# A minibinder against the UPF0235 protein ENG44_02970

Target, UPF0235 protein ENG44_02970 from Desulfurococcales: MYSVCSYFYIILQHQFLWVQIMTEEYEEVLYKYITEGENYVDITIYVKPESNETRLVVESGELVFYTREPAEKGRANASLVHFLSKVLGLPISKIDIVHGVRSRVKRIRIYDAKLDQVLPKIAKAIAGQE

Starting binder, 82 residues: EEEEEFEDEEYEELWRLRREYIRAKREGASERELRAIIRAFIRVLREVGDPDDARFYGYFFFDDNDEEFREFLELLEEEEEQ

Here is the predicted structure of the unmutated complex.
């Protein structure tokens, strides 16, 4: 089944095309920070706490997570895990900080995940934030 | 620039217990074993944390579904009565 509206919508959605192009460009860069292991995907992220916004960007050769939360009492770490859970559509228990709990640079492990599922979602989240 | 402490050493144990919980769940541990880990987490939280923040930590550390979060709250109340 098909309709003229479906084709017309795809052709005329310049904004969707732009986001998709930017997403593909971010995917090429993100291979530096997102690696696949056996039954998991690891993400290397630099965390900047006490920001006036919460977002994920590629900045100065790093994958950077800005959070409003302080780097105290587990709040910034919790903010990061929660953010990734929402972006990836995964339960919190699938997302673990396997290295760098007390460091600005962290290694996050996503269990039962594959690179081709995780990387596009991260890229889309970055591209869609302005 | 100025040094920023990223997470107090005392709170690192909370994250270690979270990792233990995740591993136990993935390995099919019993509900009794999972509850024991949650109790250990609560004890450490009370030693290093603000009791008024306890529900916040339950939401971020154990809330994969309503049952787990409710169970955390029950165990938290039990420890307060001690």
């Amino acid at each position: 089944m098909y309709s003229v509206c479906s084709y017309f919508y795809i052709i005329l959605q310049h904004q969707f095309l732009w986001v998709q192009i930017m997403t593909e460009e971010y995917e090429e860069v993100l291979y530096k920070y997102i690696t696949e292991g056996e039954n998991y995907v690891d993400i290397t992220i630099y965390v900047k706490p006490e920001s006036n916004e919460t977002r994920l960007v590629v900045e100065s050769g790093e994958l950077v997570f800005y959070t409003r939360e302080p780097a105290e009492k587990g709040r910034a770490n919790a903010s990061l895990v929660h953010f990734l859970s929402k972006v990836l559509g995964l339960p919190i228990s699938k997302i673990d900080i396997v290295h760098g709990v007390r460091s600005r640079v962290k290694r996050i492990r996503i269990y039962d995940a594959k690179l081709d599922q995780v990387l596009p979602k991260i890229a889309k989240a970055i591209a869609g934030q302005e | 620039e100025e040094e920023e402490e990223f997470e107090d050493e005392e709170y690192e144990e909370l994250w270690r217990l979270r990792r233990e919980y995740i591993r136990a769940k993935r390995e099919g541990a019993s509900e009794r074993e999972l509850r024991a880990i949650i109790r250990a987490f609560i004890r450490v939280l009370r030693e290093v944390g603000d009791p008024d923040d306890a529900r916040f930590y339950g939401y971020f550390f154990f809330d994969d579904n309503d049952e787990e979060f409710r169970e955390f709250l029950e165990l938290l109340e039990e420890e307060e009565e001690q």

The site on the target comprised loops at Ala71–Gly74 and Val101–Arg104, a helix bearing Arg75 to His82, and a strand containing Asp96 and Ile97. The binder met it mainly with its N-terminal loop and helices 1 and 3. All structures and effects described here came from computation, and none from experiment. Each round mutated the incumbent, the best design up to that point, and was judged against it.

## The N-terminal loop and helix 1

Round 1 tested E7R, and predicted affinity fell. In the binder's N-terminal loop, Glu7 had lain against target Glu72, Val101 and Arg102 and hydrogen-bonded to the Gly74 backbone. Arginine kept a backbone bond to target Ala71 and formed a salt bridge with Glu72, but gave up the other contacts. The new ion pair apparently did not repay them.

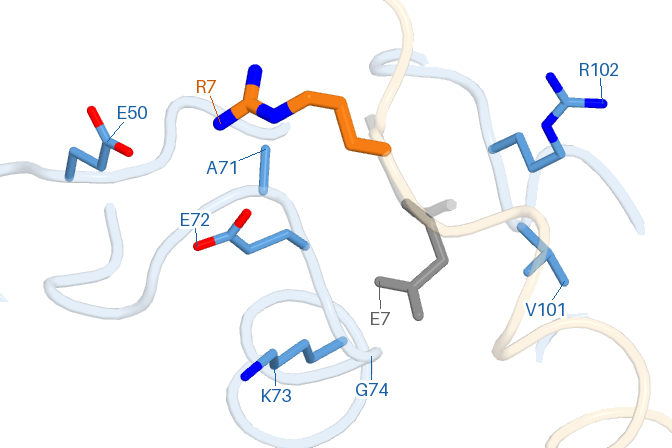
E7R near target Glu72, Gly74 and Arg102, with the old side chain gray, the new one orange and target residues blue. Only one of the repeated predictions is pictured each time, with dashes for its possible hydrogen bonds; only those that persist from model to model count as bonds in the text.

In round 2, E12K came out far behind in the prediction. Glu12, on binder helix 1, had rested against target Arg102, whereas the lysine variant could not be placed reliably on the target. Repulsion between lysine and arginine was a plausible cause.

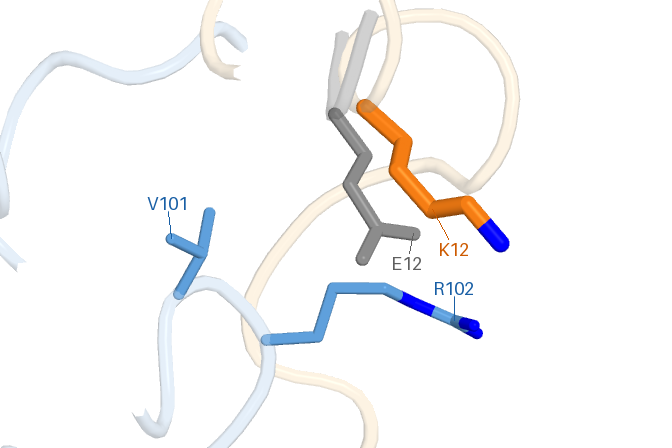
E12K with target Val101 and Arg102.

Round 3 combined E12P and R26L, for a large predicted loss. No dependable binding geometry emerged. Proline at binder position 12 may have distorted helix 1 beside target Arg102, while leucine could not reproduce the salt bridge from binder Arg26 to target Asp112. Either could have outweighed removing a positive charge near target Lys94.

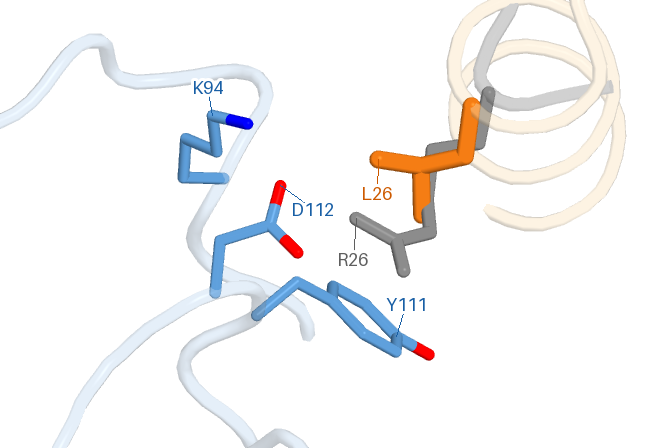
R26L with target Lys94, Tyr111 and Asp112.

R19K, in round 4, lowered predicted affinity. From helix 1, binder Arg19 had formed a salt bridge with target Asp96 and hydrogen bonds to the backbone of Ile97 and Val98. Lysine merely leaned on Asp96. Keeping the charge did not preserve the bonds made by arginine's branched guanidinium group.

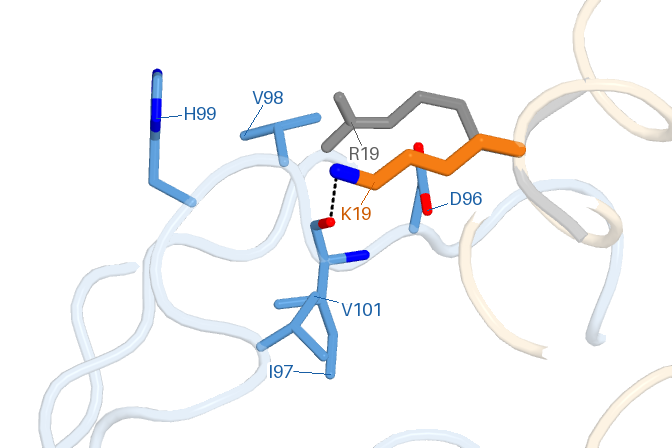
R19K beside target Asp96, Ile97 and Val98.

Round 5 paired F6M with E7R and finished far behind in the prediction. Binder Phe6 had nestled among target Val47, Pro49, Ala71, Ala76, Arg102 to Arg104 and Lys106, and the variant had no trustworthy placement. Since E7R alone had cost less, exchanging the rigid ring for flexible methionine probably added to the damage.

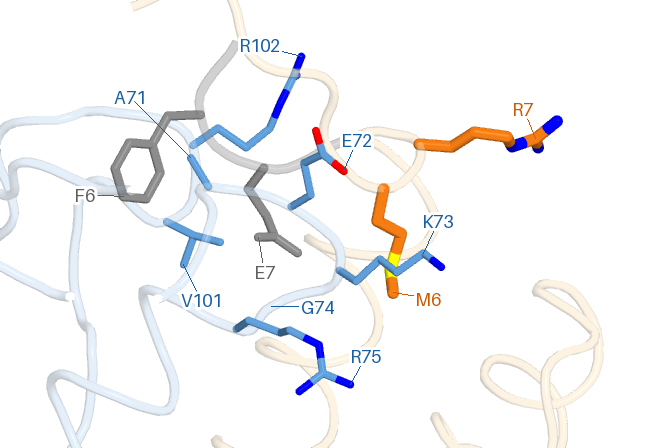
F6M and E7R, with the variant laid onto the earlier design's pose, near target Ala71, Glu72 and Arg102.

Y11F and R19S together gave a predicted gain in round 6 and were carried forward. On helix 1, binder Phe11 lay against target Lys73 just as tyrosine had, so the hydroxyl seemed dispensable. Ser19 replaced arginine's network with a hydrogen bond to target Asp96. A short donor may have suited that aspartate better than the mobile lysine tried earlier, but neither mutation could be credited separately.

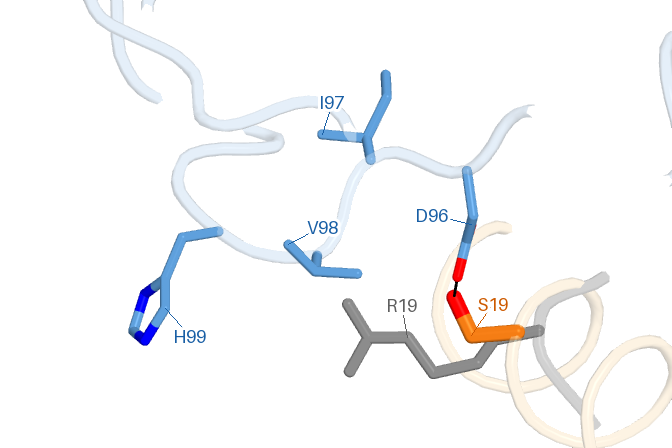
R19S beside target Asp96, Ile97 and Val98.

## Helices 1 and 3 across the site

Round 7 introduced R23Y and F60S, which left predicted affinity about level, and the incumbent stayed. Binder Arg23 had only grazed target Tyr111, and tyrosine found no lasting partner. On binder helix 3, Phe60 had covered target Ala78, whereas Ser60 instead made a backbone hydrogen bond to target His82. In this combination, losing the ring carried no evident cost.

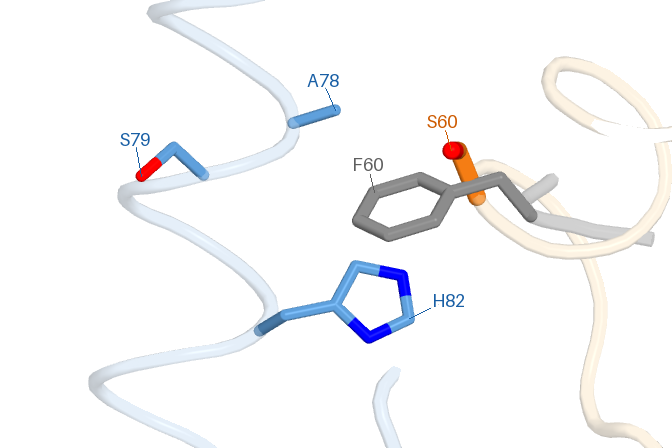
F60S facing target Ala78, Ser79 and His82.

With I22T in round 8, the design came out behind in the prediction. Ile22 on binder helix 1 had fitted against target Asp96 and Tyr111, but the smaller, more polar threonine only brushed Ser93. Binder Glu4 also lost its salt bridge to target Arg104. Position 22 appeared to need enough hydrocarbon to reach the tyrosine.

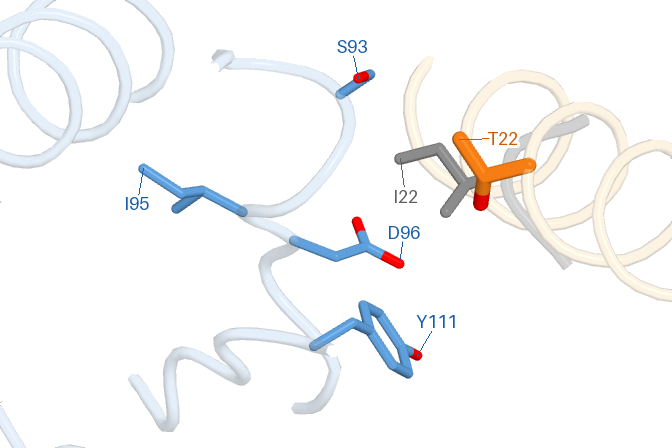
I22T among target Ser93, Asp96 and Tyr111.

Predicted affinity fell steeply in round 9, which joined W15F and R18L. Binder Trp15 had spanned target Gly74, Asn77, Ala78, Val81, Ile97 and Val101. One helical turn away, Arg18 had bonded to the backbone of target Ile92 and Ile95 and paired with Asp96. The variant yielded no convincing complex, and the smaller ring and the missing hydrogen-bond donors were both possible causes.

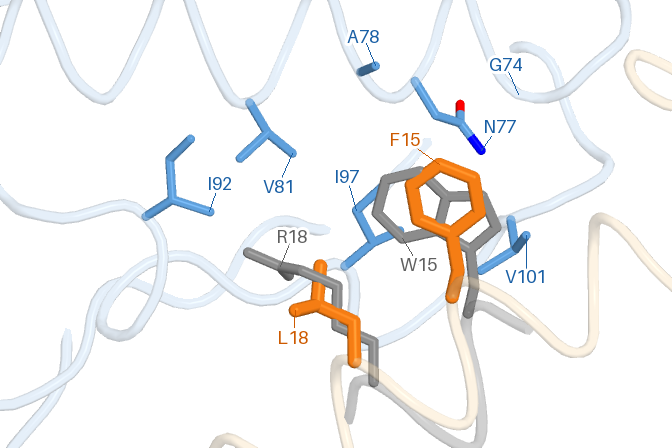
W15F and R18L with target Asn77, Val81, Ile92, Ile97 and Val101.

Round 10 tested W15Q alone, and the predicted loss was large. Of the broad target patch under the binder's tryptophan, glutamine reached only Val101. Binder Phe11 picked up a contact with target Gly74, but a slender, polar side chain seemed a poor substitute for the indole on this largely nonpolar surface.

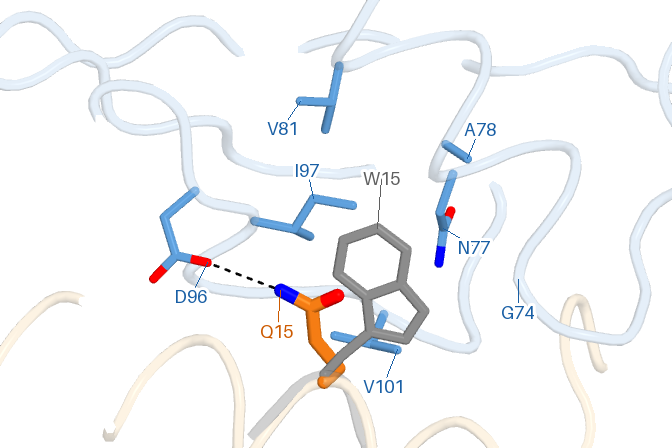
W15Q over target Asn77, Val81, Ile97 and Val101.

E12L made no real difference to the prediction in round 11 and was not kept. Leucine preserved the packing of binder Glu12 on target Val101 and Arg102 without its salt bridge to the latter, while binder Trp15 lost touch with target Ala78 and Val81. An acid was thus optional at position 12, and the earlier trouble with lysine more likely reflected its positive charge.

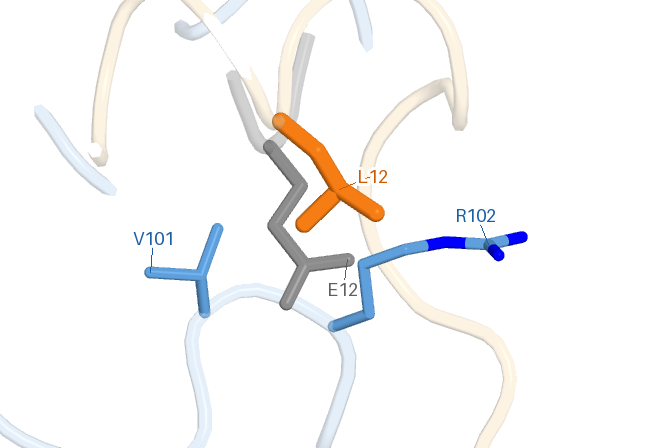
E12L against target Val101 and Arg102.

## The flanking loops and the central patch

Round 12 made the mutation D63S, which came out far ahead in the prediction and became the incumbent. In the binder loop after helix 3, Asp63 had held no stable contact, and serine scarcely reached target Ile92. Elsewhere, binder Phe11 gained packing on target Gly74 and Val101, and Trp15 gained a hydrogen bond to target Asp96, although binder Glu4 let go of target Arg104. The serine's own contact could not explain the result. Removing a charge from an acidic loop may have let the binder settle differently.

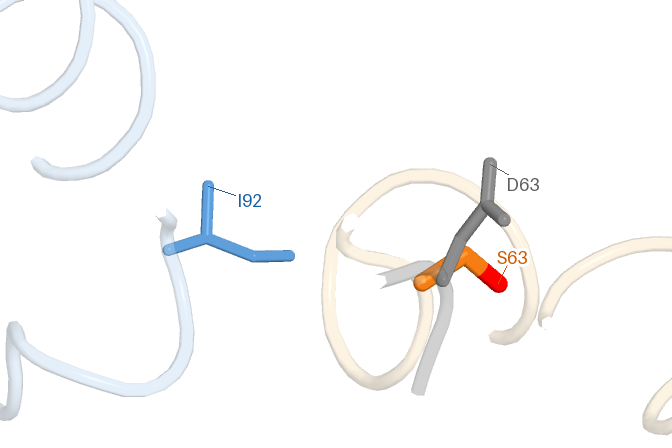
D63S near target Ile92.

D8E followed in round 13, with a predicted loss. In the N-terminal loop, binder Asp8 had made a backbone hydrogen bond to target Arg102. The longer glutamate lacked it and brought its charge close to target Glu72, where repulsion was likely. The newly acquired contacts of binder Phe11 and Trp15 also disappeared.

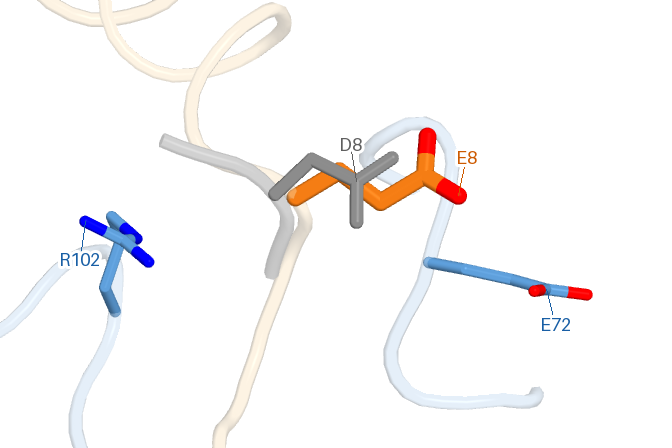
D8E with target Glu72 and Arg102.

In round 14, W15I with D64Y sent predicted affinity sharply down. Isoleucine at binder position 15 still touched target Asn77 and Val101, but lost Val81, Ile97 and the hydrogen bond to Asp96. In the loop after helix 3, Tyr64 lay on target Pro91 and Ile92 without the hydrogen bonds that binder Asp64 had made to Ile92 and Ser93. Both mutations sacrificed polar bonds, and their shares of the loss could not be separated.

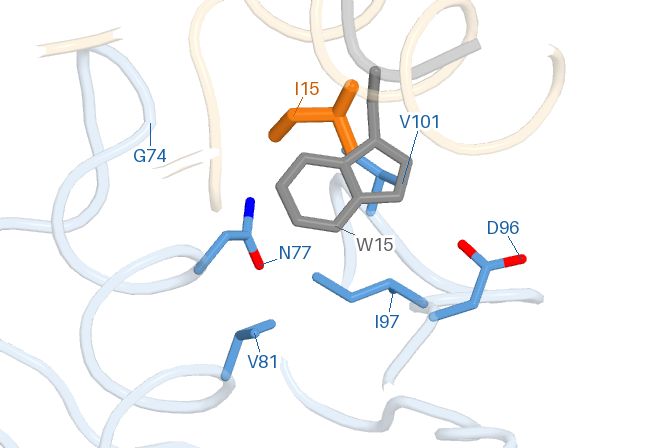
W15I with target Asn77, Val81, Asp96, Ile97 and Val101.

Round 15 brought E7Q and E13R, and the variant fell well behind in the prediction. Binder Glu7 had hydrogen-bonded to the backbone of target Lys73 and Gly74 and engaged Arg102, whereas glutamine only skimmed Lys73 and Gly74. Position 13 on helix 1 had no persistent partner before or after. This pointed to the lost carboxylate, a good acceptor for backbone amides, although an indirect effect of Arg13 remained possible.

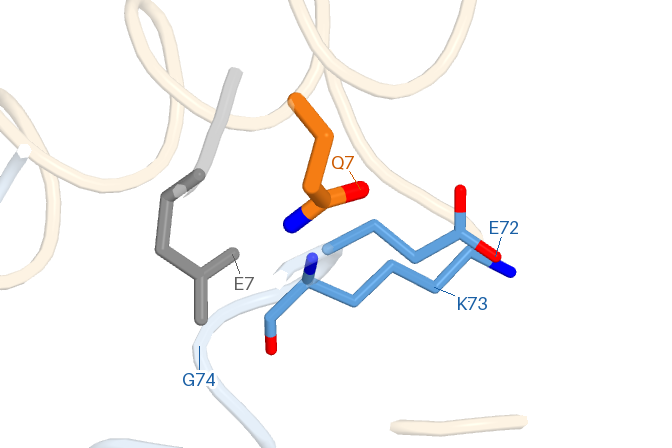
E7Q near target Glu72, Lys73 and Gly74, with the old binder laid onto the new pose.

## Helix 3 and the target's Ala71–His82 stretch

The pairing of E12A and F60L in round 16 produced a predicted loss. Binder Ala12 still met target Arg102. On helix 3, Leu60 kept target Ala78 but lost the packing on His82 that Phe60 had provided. Binder Phe11 also withdrew from target Gly74 and Val101, and Trp15 lost its bond to Asp96.

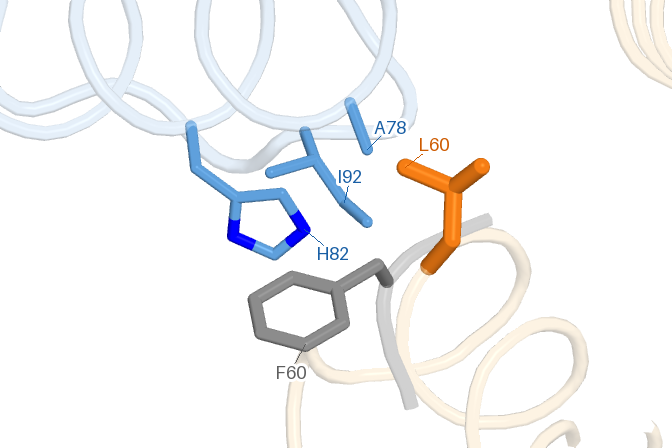
F60L with target Ala78, His82 and Ile92.

Round 17 isolated F60L, and predicted affinity fell a long way. Leucine again touched target Ala78, now with a backbone hydrogen bond to His82 in place of packing, and the same Phe11 and Trp15 contacts went missing. A flat ring probably suited the histidine better. Serine had been tolerated here alongside R23Y, but in an earlier incumbent whose Phe60 did not pack on His82. The contacts did not explain why the loss had been milder with E12A.

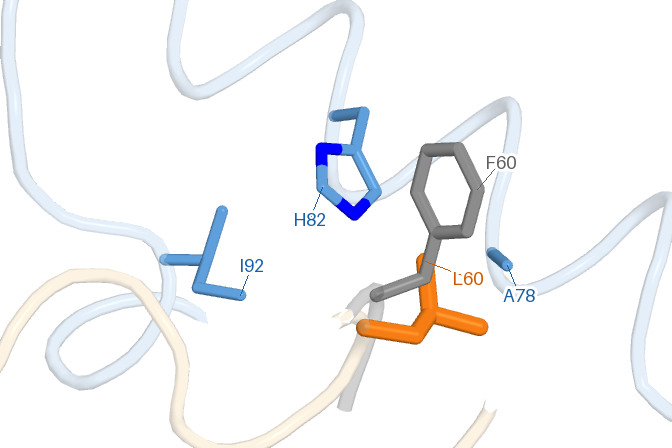
F60L facing target Ala78 and His82.

Round 18 combined E7Q with R55L, for a heavy predicted loss. Binder position 55, on helix 3, had no settled contact as either residue. Gln7 lost the glutamate's hydrogen bonds and made only glancing contact with target Glu72. Binder Asp8 took over bonding to the backbone of target Lys73 and Gly74, without rescuing the design. Two losses with different partner mutations made E7Q the likely common cause.

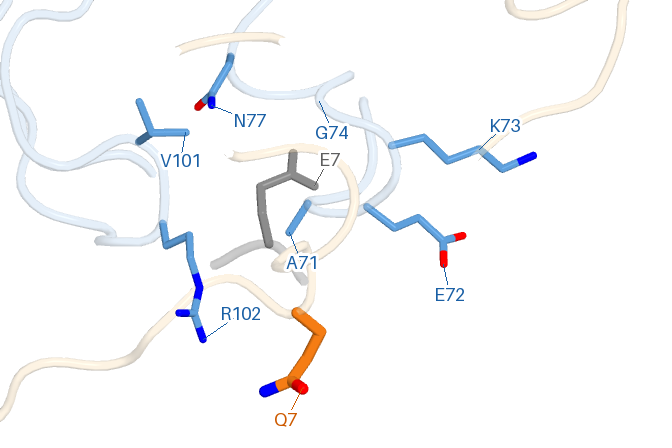
E7Q near target Glu72, Lys73, Gly74 and Arg102.

## The complex and what the target wanted

The best design carried Y11F, R19S and D63S. It came out far ahead of the start in the prediction, with a confidently modelled interface.

Its sequence: EEEEEFEDEEFEELWRLRSEYIRAKREGASERELRAIIRAFIRVLREVGDPDDARFYGYFFFSDNDEEFREFLELLEEEEEQ

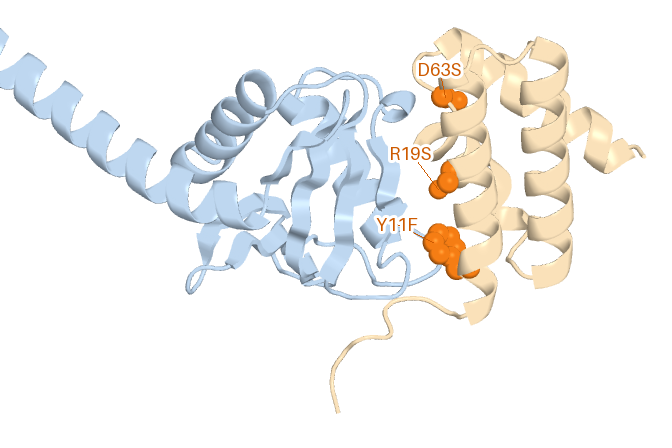
The whole final complex, with the target pale blue, the binder pale orange and the side chains that differ from the start as orange spheres.

The predictions favored an N-terminal loop with phenylalanine at position 6, glutamate at 7 to engage the target's Lys73–Gly74 backbone, and the short aspartate at 8. On helix 1, they favored tryptophan at 15, covering target Val81, Ile97 and Val101, and a nonpolar isoleucine at 22 against target Tyr111. Phe11 and Ser19 were supported as a pair, while position 12 accepted glutamate or leucine.

On helix 3, the best design preferred an aromatic ring at 60 against target Ala78 and His82, followed by a small, neutral serine at 63. Binder Arg18 and Asp64 supplied hydrogen bonds around target Ile92, though neither was tested alone. The predictions argued against lysine at 12 or 19, arginine or glutamine at 7, a longer acid near target Glu72, leucine at 60, and smaller side chains at 15 or 22.